The target is a 3'-5' exoribonuclease Rv2179c-like domain-containing protein: MSRIDVMVDIETLGTGSNATIFQIAAVAFNIETGEHCSKFNMIADISKSRKLNVDGSTLKWWLNTNKELLTDLLNKGEESSEDLLSKFNNWLMYLTSDLRDIYLWGNGILFDNKMIQQQLTDSGEVYPIFYKNDRDVRTIVDLAGKKLGITEQELKDKFKDDKLVHHDAFDDVKYQINLVAGCYKLLISK

The starting design is a 63-residue minibinder: FPGAKILSISSEPKEKLNELWVIIKAIDKDGERFNLKLVYKDGKLKKITKIQDGYLEDFYFNN

Predicted starting complex, target first:
């Protein structure tokens, strides 16, 4: 069996299910080793998107806390947000021969995974992840923390890597992979 | 798949496996989108997977 796990992180202009996604960063990895197998990192040019859904509170948050990053990302985009979603979907479908082997991880699956699925479906694309194969970073972190008798924050601190640029969504994915693979190893060890 | 319309076809060779993977995006007679993933091994069709919103149906071929 050739299981492949995918960590995804999205950047959005809102928190609702139809809020515009303007970046998808994802890495396919081996959950037992943390080894990266394939990557996807794409930023949309939101001026080309057919529909924009922007929450005022989210926009204020970006402008008040990360406006230079937001400006950078919005200037880098090349394709519409609809094309971003389509290209991510195609990348998933070519990851492995048996799509049942793909497990999609989000750090809140009701945010990342659901927004991707909902917007793919609404745009007429077909979501390729088997319905039982969504996985949430929060669940494995909670279980590993309980096994070690430490808080989630203490556990997250164990897997920090000072080399990662934490303003970069792709580096956030790498951190989350380190965390998940580390938690996985802790949980299956005796 | 009778009455279905092909919307697009793409492919990607997988040289390490000696396989070709083909994705067909289609729409059925009722207007519902689905995808087919075809896996060719050693030039012969091995498997078709029908993909429809988180549901997968596999068809295997003797070669």
């Amino acid at each position: 069996m050739s299981r492949i796990d995918v960590m995804v992180d999205i950047e959005t202009l809102g928190t609702g299910s139809n809020a515009t996604i303007f970046q998808i960063a994802a890495v396919a990895f081996n959950i037992e080793t943390g080894e990266h197998c394939s990557k996807f990192n794409m930023i949309a040019d939101i001026s080309k998107s057919r529909k924009l859904n922007v929450d005022g509170s989210t926009l204020k948050w970006w402008l008040n806390t990360n406006k230079e990053l937001l400006t950078d990302l919005l200037n880098k985009g090349e394709e519409s947000s609809e094309d971003l979603l389509s290209k991510f979907n195609n990348w998933l479908m070519y990851l492995t021969s048996d799509l049942r082997d793909i497990y999609l991880w989000g750090n809140g699956i009701l945010f990342d995974n659901k927004m991707i699925q909902q917007q793919l479906t609404d745009s007429g694309e077909v979501y390729p992840i088997f319905y039982k194969n969504d996985r949430d970073v929060r669940t494995i972190v909670d279980l590993a923390g309980k096994k070690l008798g430490i808080t989630e924050q203490e556990l997250k601190d164990k897997f920090k890597d000072d080399k990662l640029v934490h303003h970069d969504a792709f580096d956030d994915v790498k951190y989350q992979i380190n965390l998940v693979a580390g938690c996985y190893k802790l949980l299956i060890s005796k | 798949f009778p009455g279905a319309k092909i919307l697009s076809i793409s492919s990607e060779p997988k040289e390490k496996l000696n396989e070709l993977w083909v994705i067909i995006k289609a729409i059925d007679k009722d207007g519902e989108r689905f995808n087919l993933k075809l896996v060719y091994k050693d030039g012969k069709l091995k498997k078709i997977t029908k993909i429809q919103d988180g549901y997968l149906e596999d068809f295997y071929f003797n070669n």

The binder's strands lie across the target's helical residues Asn90, Met93, Tyr94, Leu99 and Arg100, its Thr96–Asp98 loop and its Gly124–Tyr131 loop. Residues numbered up to 63 here are the binder's, and higher numbers are the target's. All structures and binding effects are computed rather than measured, and may be mistaken. Each candidate is made from the reference, the best design so far.

Binder Leu56 rests against target Leu99, Arg100 and Phe130, and its backbone hydrogen-bonds to Arg100. Is L56M expected to increase affinity for the target?

Result: No; little change is expected, and Leu56 stays. Methionine keeps the same contacts, suggesting that either hydrophobic side chain can cover this patch.

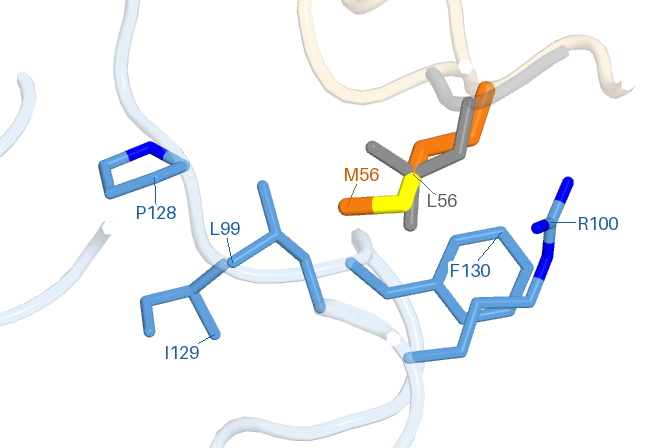
L56M, with the old side chain in gray, the new one in orange, and target Leu99, Arg100, Pro128, Ile129 and Phe130 in blue. In every panel, a dashed line is a polar contact in that particular model; the text counts only contacts that most of the models share.

Binder Lys25 hydrogen-bonds to target Asn90 and forms a salt bridge with Glu125. If the reference acquires K25R, which way does binding move?

Result: Probably nowhere; the prediction is flat, and Lys25 stays. Arginine, also a positively charged hydrogen-bond donor, preserves both interactions.

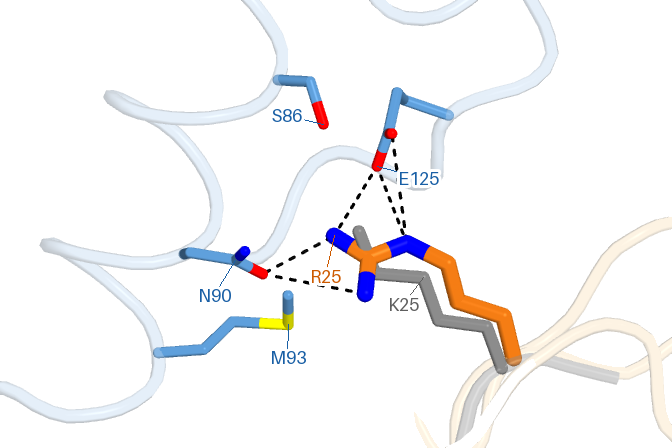
K25R with target Ser86, Asn90, Met93 and Glu125.

Gln52, in a binder loop, only grazes target Val126. Would Q52L bind better or worse than the reference?

Result: Better, as modelled, and it becomes the reference. Leu52 still makes little contact with Val126, while neighbouring Asp53 gains a hydrogen bond to target Gln117. A nonpolar residue may help the loop settle, but the contacts leave the cause uncertain.

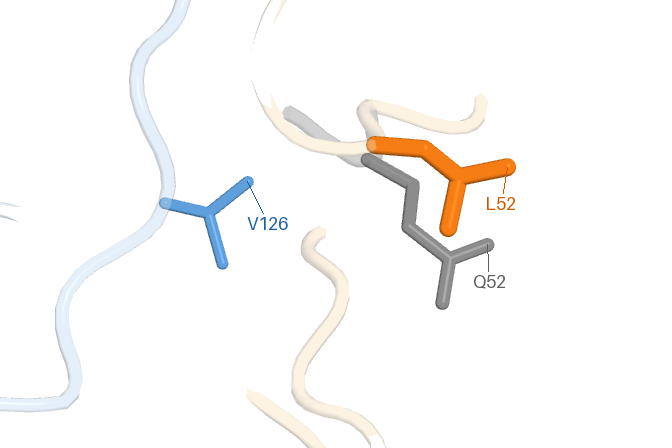
Q52L with target Val126.

Binder Val22 brushes target Tyr94, Ile23 lies against Met93 and Tyr94, and Arg33 rests on Gly124 and hydrogen-bonds to its backbone. Does V22A+I23Q+R33K bind less or more avidly than the reference?

Result: Far less avidly, by prediction, and it is discarded. No reliable bound arrangement emerges. Polar glutamine may suit the Met93–Tyr94 surface poorly, though any of the mutations could be responsible.

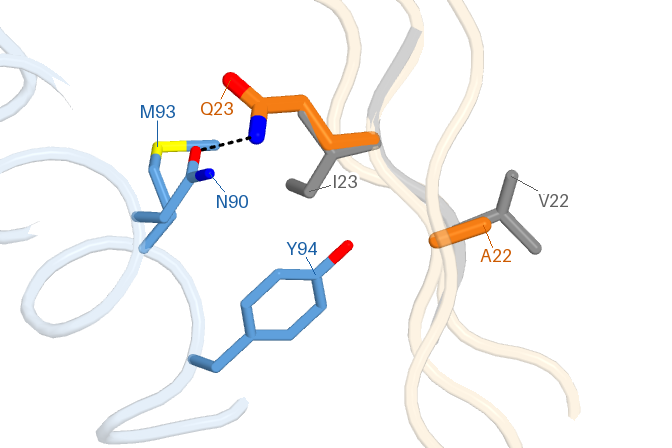
I23Q and V22A with target Asn90, Met93 and Tyr94.

In the binder's loop, Leu52 skims target Val126 and Tyr55 leans on Tyr131. How does binding shift, if at all, with L52I+Y55W?

Result: No real shift is predicted, so the reference stands. Ile52 remains peripheral and Trp55 still meets Tyr131, probably because either aromatic side chain offers a broad packing face.

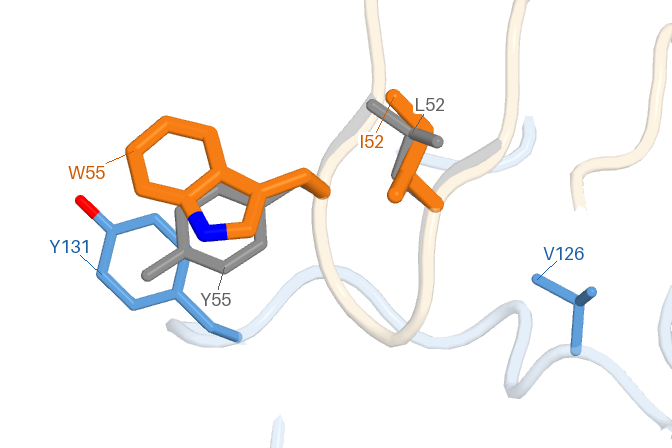
Y55W and L52I with target Val126 and Tyr131.

Binder Arg33 engages target Gly124. Lys37 hydrogen-bonds to the backbones of Met93 and Thr96 and lies along Ser97 and Leu99, while Ile51 nestles among Leu99, Val126 and Pro128. Is R33N+K37Y+I51K expected to increase affinity?

Result: No; a large decrease is expected, and the candidate is dropped. The binder cannot be placed with confidence. Putting a charge into a hydrophobic patch and losing bonds to the target's backbone are plausible causes, but they cannot be separated.

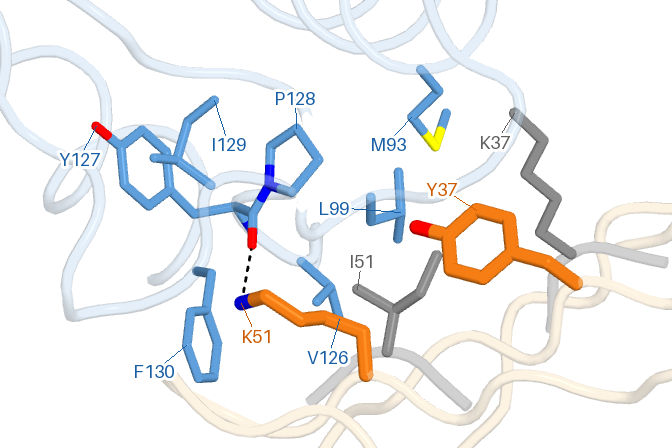
I51K and K37Y with target residues including Met93, Leu99, Val126 and Pro128.

Binder Asp53 hydrogen-bonds to target Gln117 and Thr121, and Tyr55 contacts Tyr131. If the reference acquires D53S+Y55S, which way does binding move?

Result: Downward, in the prediction, so neither mutation is kept. Ser53 only brushes Gln117, Thr121, Val126 and Tyr127, and Ser55 leaves Tyr131 for a faint contact with Phe130. Either the lost hydrogen bonds or the lost aromatic packing could matter.

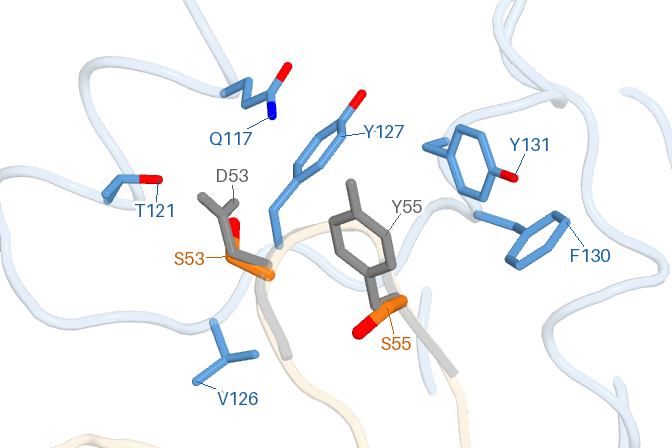
D53S and Y55S with target residues including Gln117, Thr121, Phe130 and Tyr131.

Now only binder Asp53, the partner of target Gln117 and Thr121, changes. Would D53S bind better or worse than the reference?

Result: Neither; predicted binding is about the same, and Asp53 stays. Serine again gives up the hydrogen bonds, so they appear dispensable. That points to the loss of the Tyr55 ring as the previous candidate's problem.

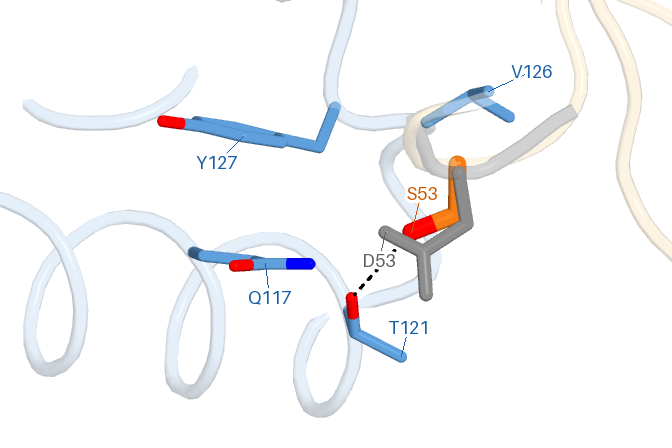
D53S with target Gln117, Thr121, Val126 and Tyr127.

Binder Leu52 has only glancing contact with target Val126. Does L52F bind less or more avidly than the reference?

Result: About equally avidly, as computed, and Leu52 stays. Phenylalanine hardly reaches Val126 either. Leucine, isoleucine and phenylalanine fare alike, suggesting that nonpolar character matters more here than shape.

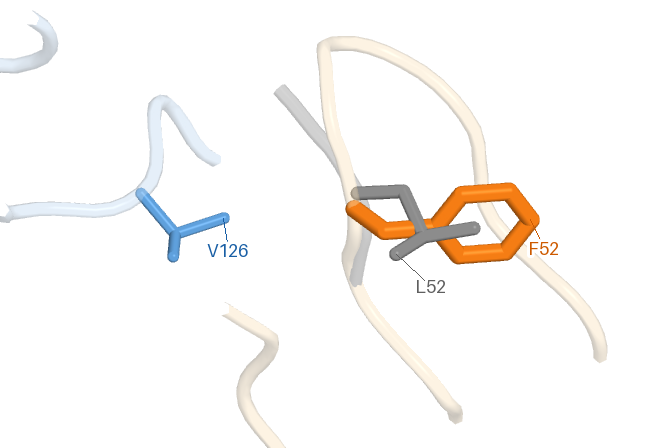
L52F with target Val126.

Binder Arg33 bonds to the backbone of target Gly124, and Leu56 covers Leu99, Arg100 and Phe130. How does binding shift, if at all, with R33Y+L56G?

Result: Predicted binding shifts downward, and the reference stands. Tyr33 touches Gly124 without the hydrogen bond, and Gly56 retains only its backbone bond to Arg100. Elsewhere, binder Lys37, Lys47 and Ile51 lose contacts with Leu99, Asp98 and Val126, respectively, while Lys25 gains packing against Glu125 and Asp53 a bond to Tyr127's backbone. Uncovering the hydrophobic patch probably hurts, though R33Y may contribute.

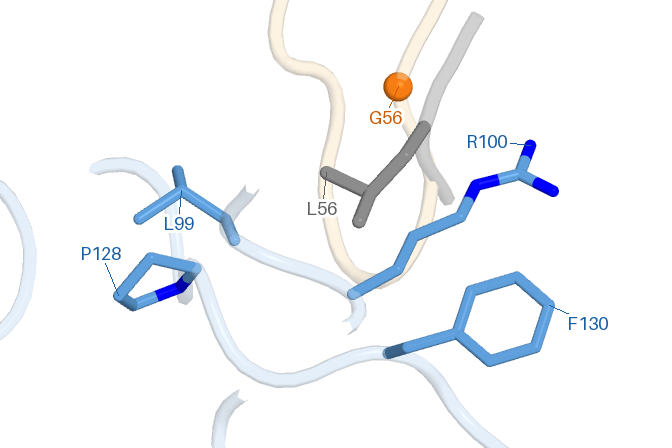
L56G with target Leu99, Arg100, Pro128 and Phe130.

Binder Glu12 lies against target Tyr94, and Asp53 bonds to Gln117 and Thr121. Is E12I+D53L expected to increase affinity?

Result: No; a decrease is expected, and both are discarded. Ile12 still meets Tyr94, Leu53 rests on Gln117 and Tyr127, and binder Asn35 gains contact with Met93. However, Gly54 loses its backbone bond to Tyr127, and Ile51 parts from Val126. A bulkier residue at 53 may displace the loop, although E12I is not ruled out.

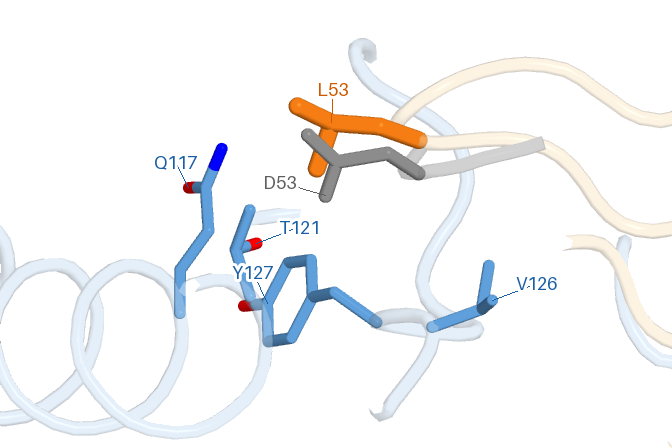
D53L with target Gln117, Thr121, Val126 and Tyr127.

Glu57, on the binder's fifth strand, scarcely reaches target Arg100. If the reference acquires E57K, which way does binding move?

Result: Modelled binding stays flat, and Glu57 remains. Lysine is just as marginal to Arg100, which probably explains why reversing the charge matters so little.

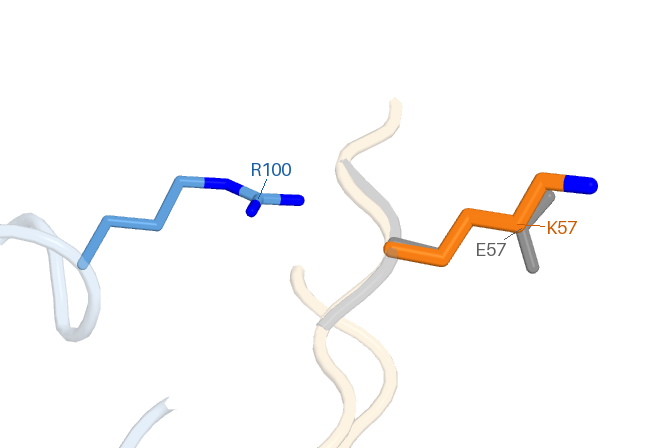
E57K with target Arg100.

Binder Lys25 pairs with target Asn90 and Glu125, and Asp53 with Gln117 and Thr121. Would K25E+D53E bind better or worse than the reference?

Result: Worse, by prediction, so it is set aside. Glu25 loses both interactions and puts a negative charge beside Glu125. Glu53 keeps its partners and bonds to Tyr127's backbone, and Ile23 gains a backbone bond to Tyr94. However, binder Ile51, Gly54 and Leu56 lose contacts with Val126, Tyr127 and Phe130, respectively. Both charge repulsion and a disturbed loop may contribute.

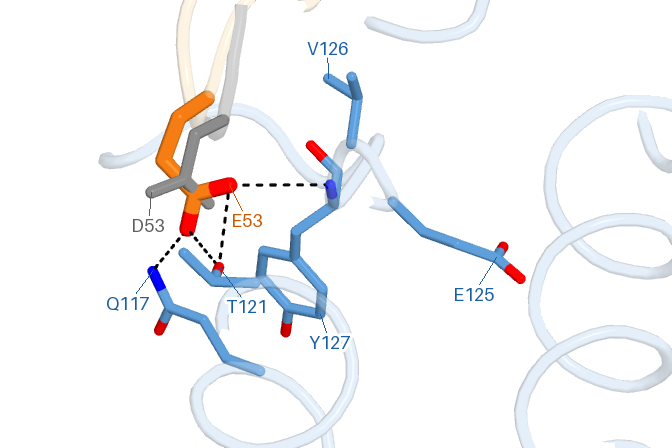
D53E with target Gln117, Thr121, Glu125, Val126 and Tyr127.

Binder Trp21 spreads over target Tyr94, Leu95, Thr96 and Ser97, while Asp53 bonds to Gln117 and Thr121. Does W21H+D53G bind less or more avidly than the reference?

Result: More avidly, as predicted, and it becomes the reference. His21 touches just Tyr94 and Ser97, and Gly53 skims Val126 and Tyr127. Binder Glu19 gains a hydrogen bond to Ser97 and Ile51 reaches Met93, while Lys37 loses its packing against Ser97. The smaller ring may let the strands seat better, or glycine may relax the loop; neither mutation is tested alone.

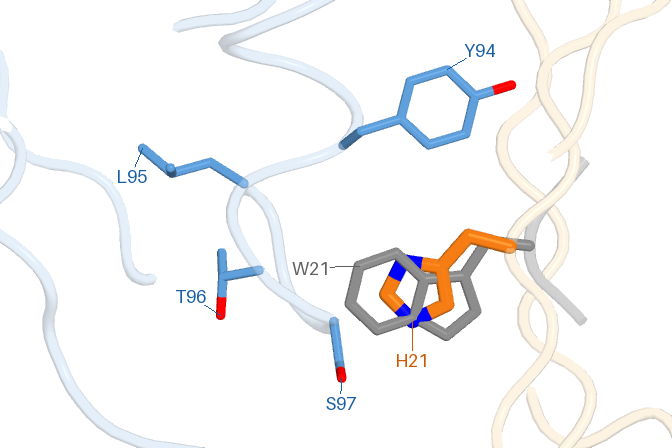
W21H with target Tyr94, Leu95, Thr96 and Ser97.

Binder Ser11 bonds through its backbone to target Tyr94, Ile23 covers Met93 and Tyr94, and Asp58 forms a salt bridge with Arg100 near the like-charged Asp98. How does binding shift, if at all, with S11T+I23M+D58Q?

Result: It shifts sharply downward in the prediction, and the reference stands. Thr11 and Met23 keep the old contacts, and Met23 adds a backbone bond to Tyr94. Gln58 trades the salt bridge for a hydrogen bond to Asp98. Binder Lys47 gains a bond to Ser97's backbone, while Ile51 leaves Met93. The lost salt bridge may matter, but the contacts do not readily explain so large a drop.

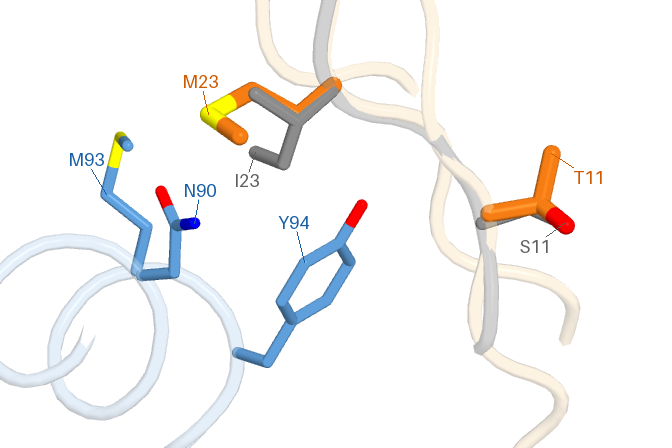
I23M and S11T with target Asn90, Met93 and Tyr94.

Binder loop residues Phe1 and Lys16 make no lasting contact with the target, while Ser10 hydrogen-bonds to Tyr94 through both backbone and side chain. Is F1M+S10D+K16E expected to increase affinity?

Result: Yes, an increase is expected, and this becomes the reference. Met1 and Glu16 remain off the interface, and Asp10 keeps only the backbone bond. These contacts do not account for the gain; the binder's more negative charge is one untested possibility.

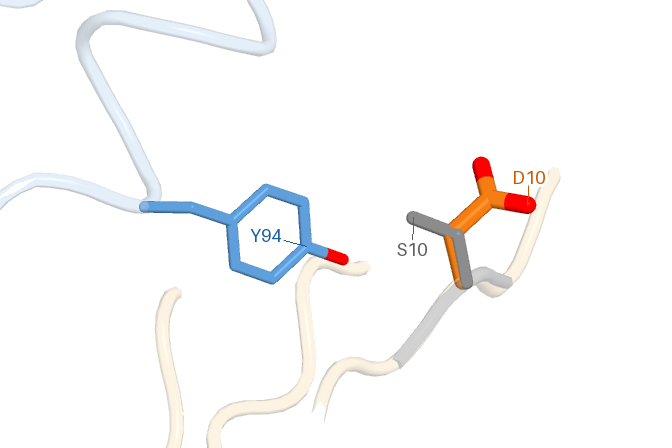
S10D with target Tyr94.

Binder Leu17 grazes target Ser97, and His21 rests on Tyr94 and Ser97. If the reference acquires L17Y+H21K, which way does binding move?

Result: Steeply downward, as modelled, so neither is kept. Tyr17 finds no stable partner, Lys21 retains only Tyr94, and binder Lys14 loses its bond to Tyr94's backbone. A flexible, charged chain may replace the ring poorly, though L17Y could share the blame.

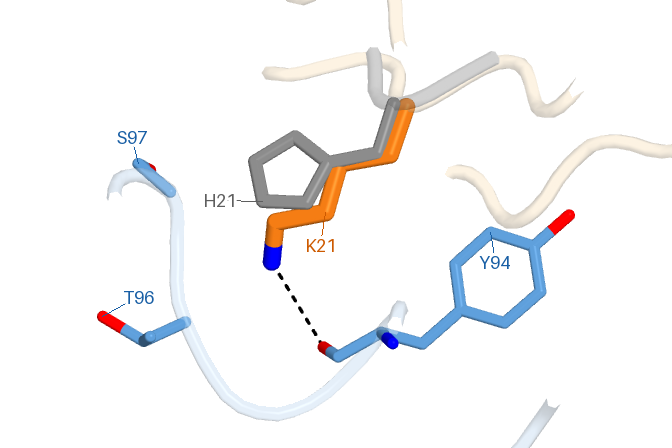
H21K with target Tyr94, Thr96 and Ser97.

Binder His21 meets target Tyr94 and Ser97, Arg33 engages Gly124, and Asp58 pairs with Arg100. Would H21S+R33W+D58W bind better or worse than the reference?

Result: Far worse, by prediction, and it is discarded. There is no dependable model of the complex to inspect. Removing a ring while replacing charged contacts with bulky tryptophans may disrupt several parts of the interface at once.

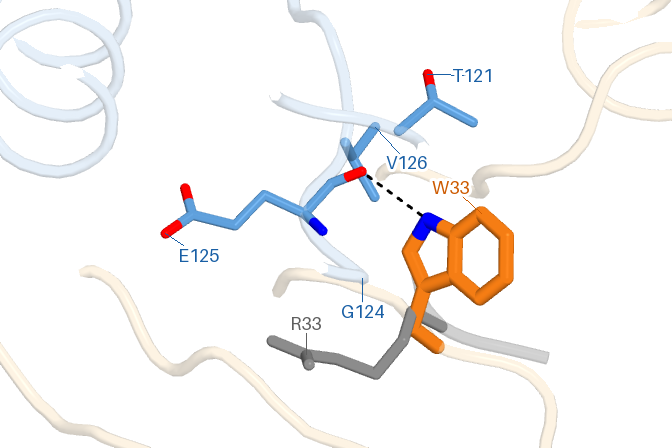
R33W with target Thr121, Gly124, Glu125 and Val126.

The best design carries F1M+S10D+K16E+W21H+Q52L+D53G and is predicted to bind far better than the start, with a confidently modelled interface: MPGAKILSIDSEPKEELNELHVIIKAIDKDGERFNLKLVYKDGKLKKITKILGGYLEDFYFNN

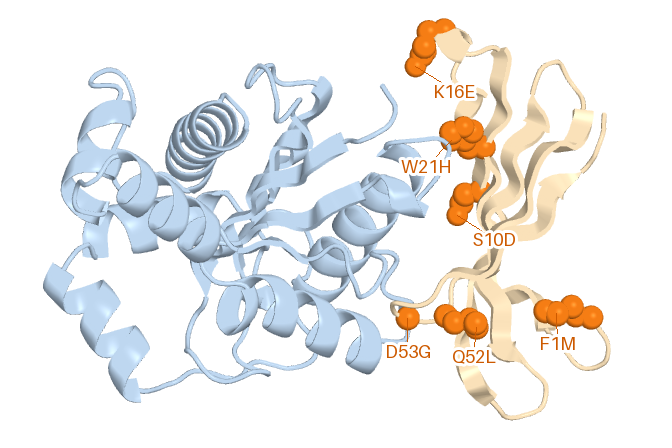
The final complex, with the target in pale blue, the binder in pale orange, and side chains that differ from the start as orange spheres.

For this target, the predictions favor a binder that covers the hydrophobic surfaces: Ile23 on target Met93 and Tyr94, Ile51 among Met93, Leu99, Val126 and Pro128, and leucine or methionine at 56 over Leu99, Arg100 and Phe130. The binder's first strand and a ring at 21, histidine in the best design, also meet Tyr94. In the loop, the predictions favor a nonpolar residue at 52, a small one at 53 and an aromatic one at 55 against Tyr131, with Gly54 bonding to the backbones of Tyr127 and Tyr131.

Around this packing, the favored designs match charges, with lysine or arginine at 25 for target Glu125, Lys47 for Asp98 and Asp58 for Arg100. Arg33 and Lys37 donate hydrogen bonds to the target's backbone. The predictions discourage stripping the side chains at 55 or 56, enlarging 53, placing polar or charged residues at 23 or 51, removing the ring at 21, and breaking the salt bridges at 25 or 58. Most of these cautions come from combined mutations, so each position's share remains an inference.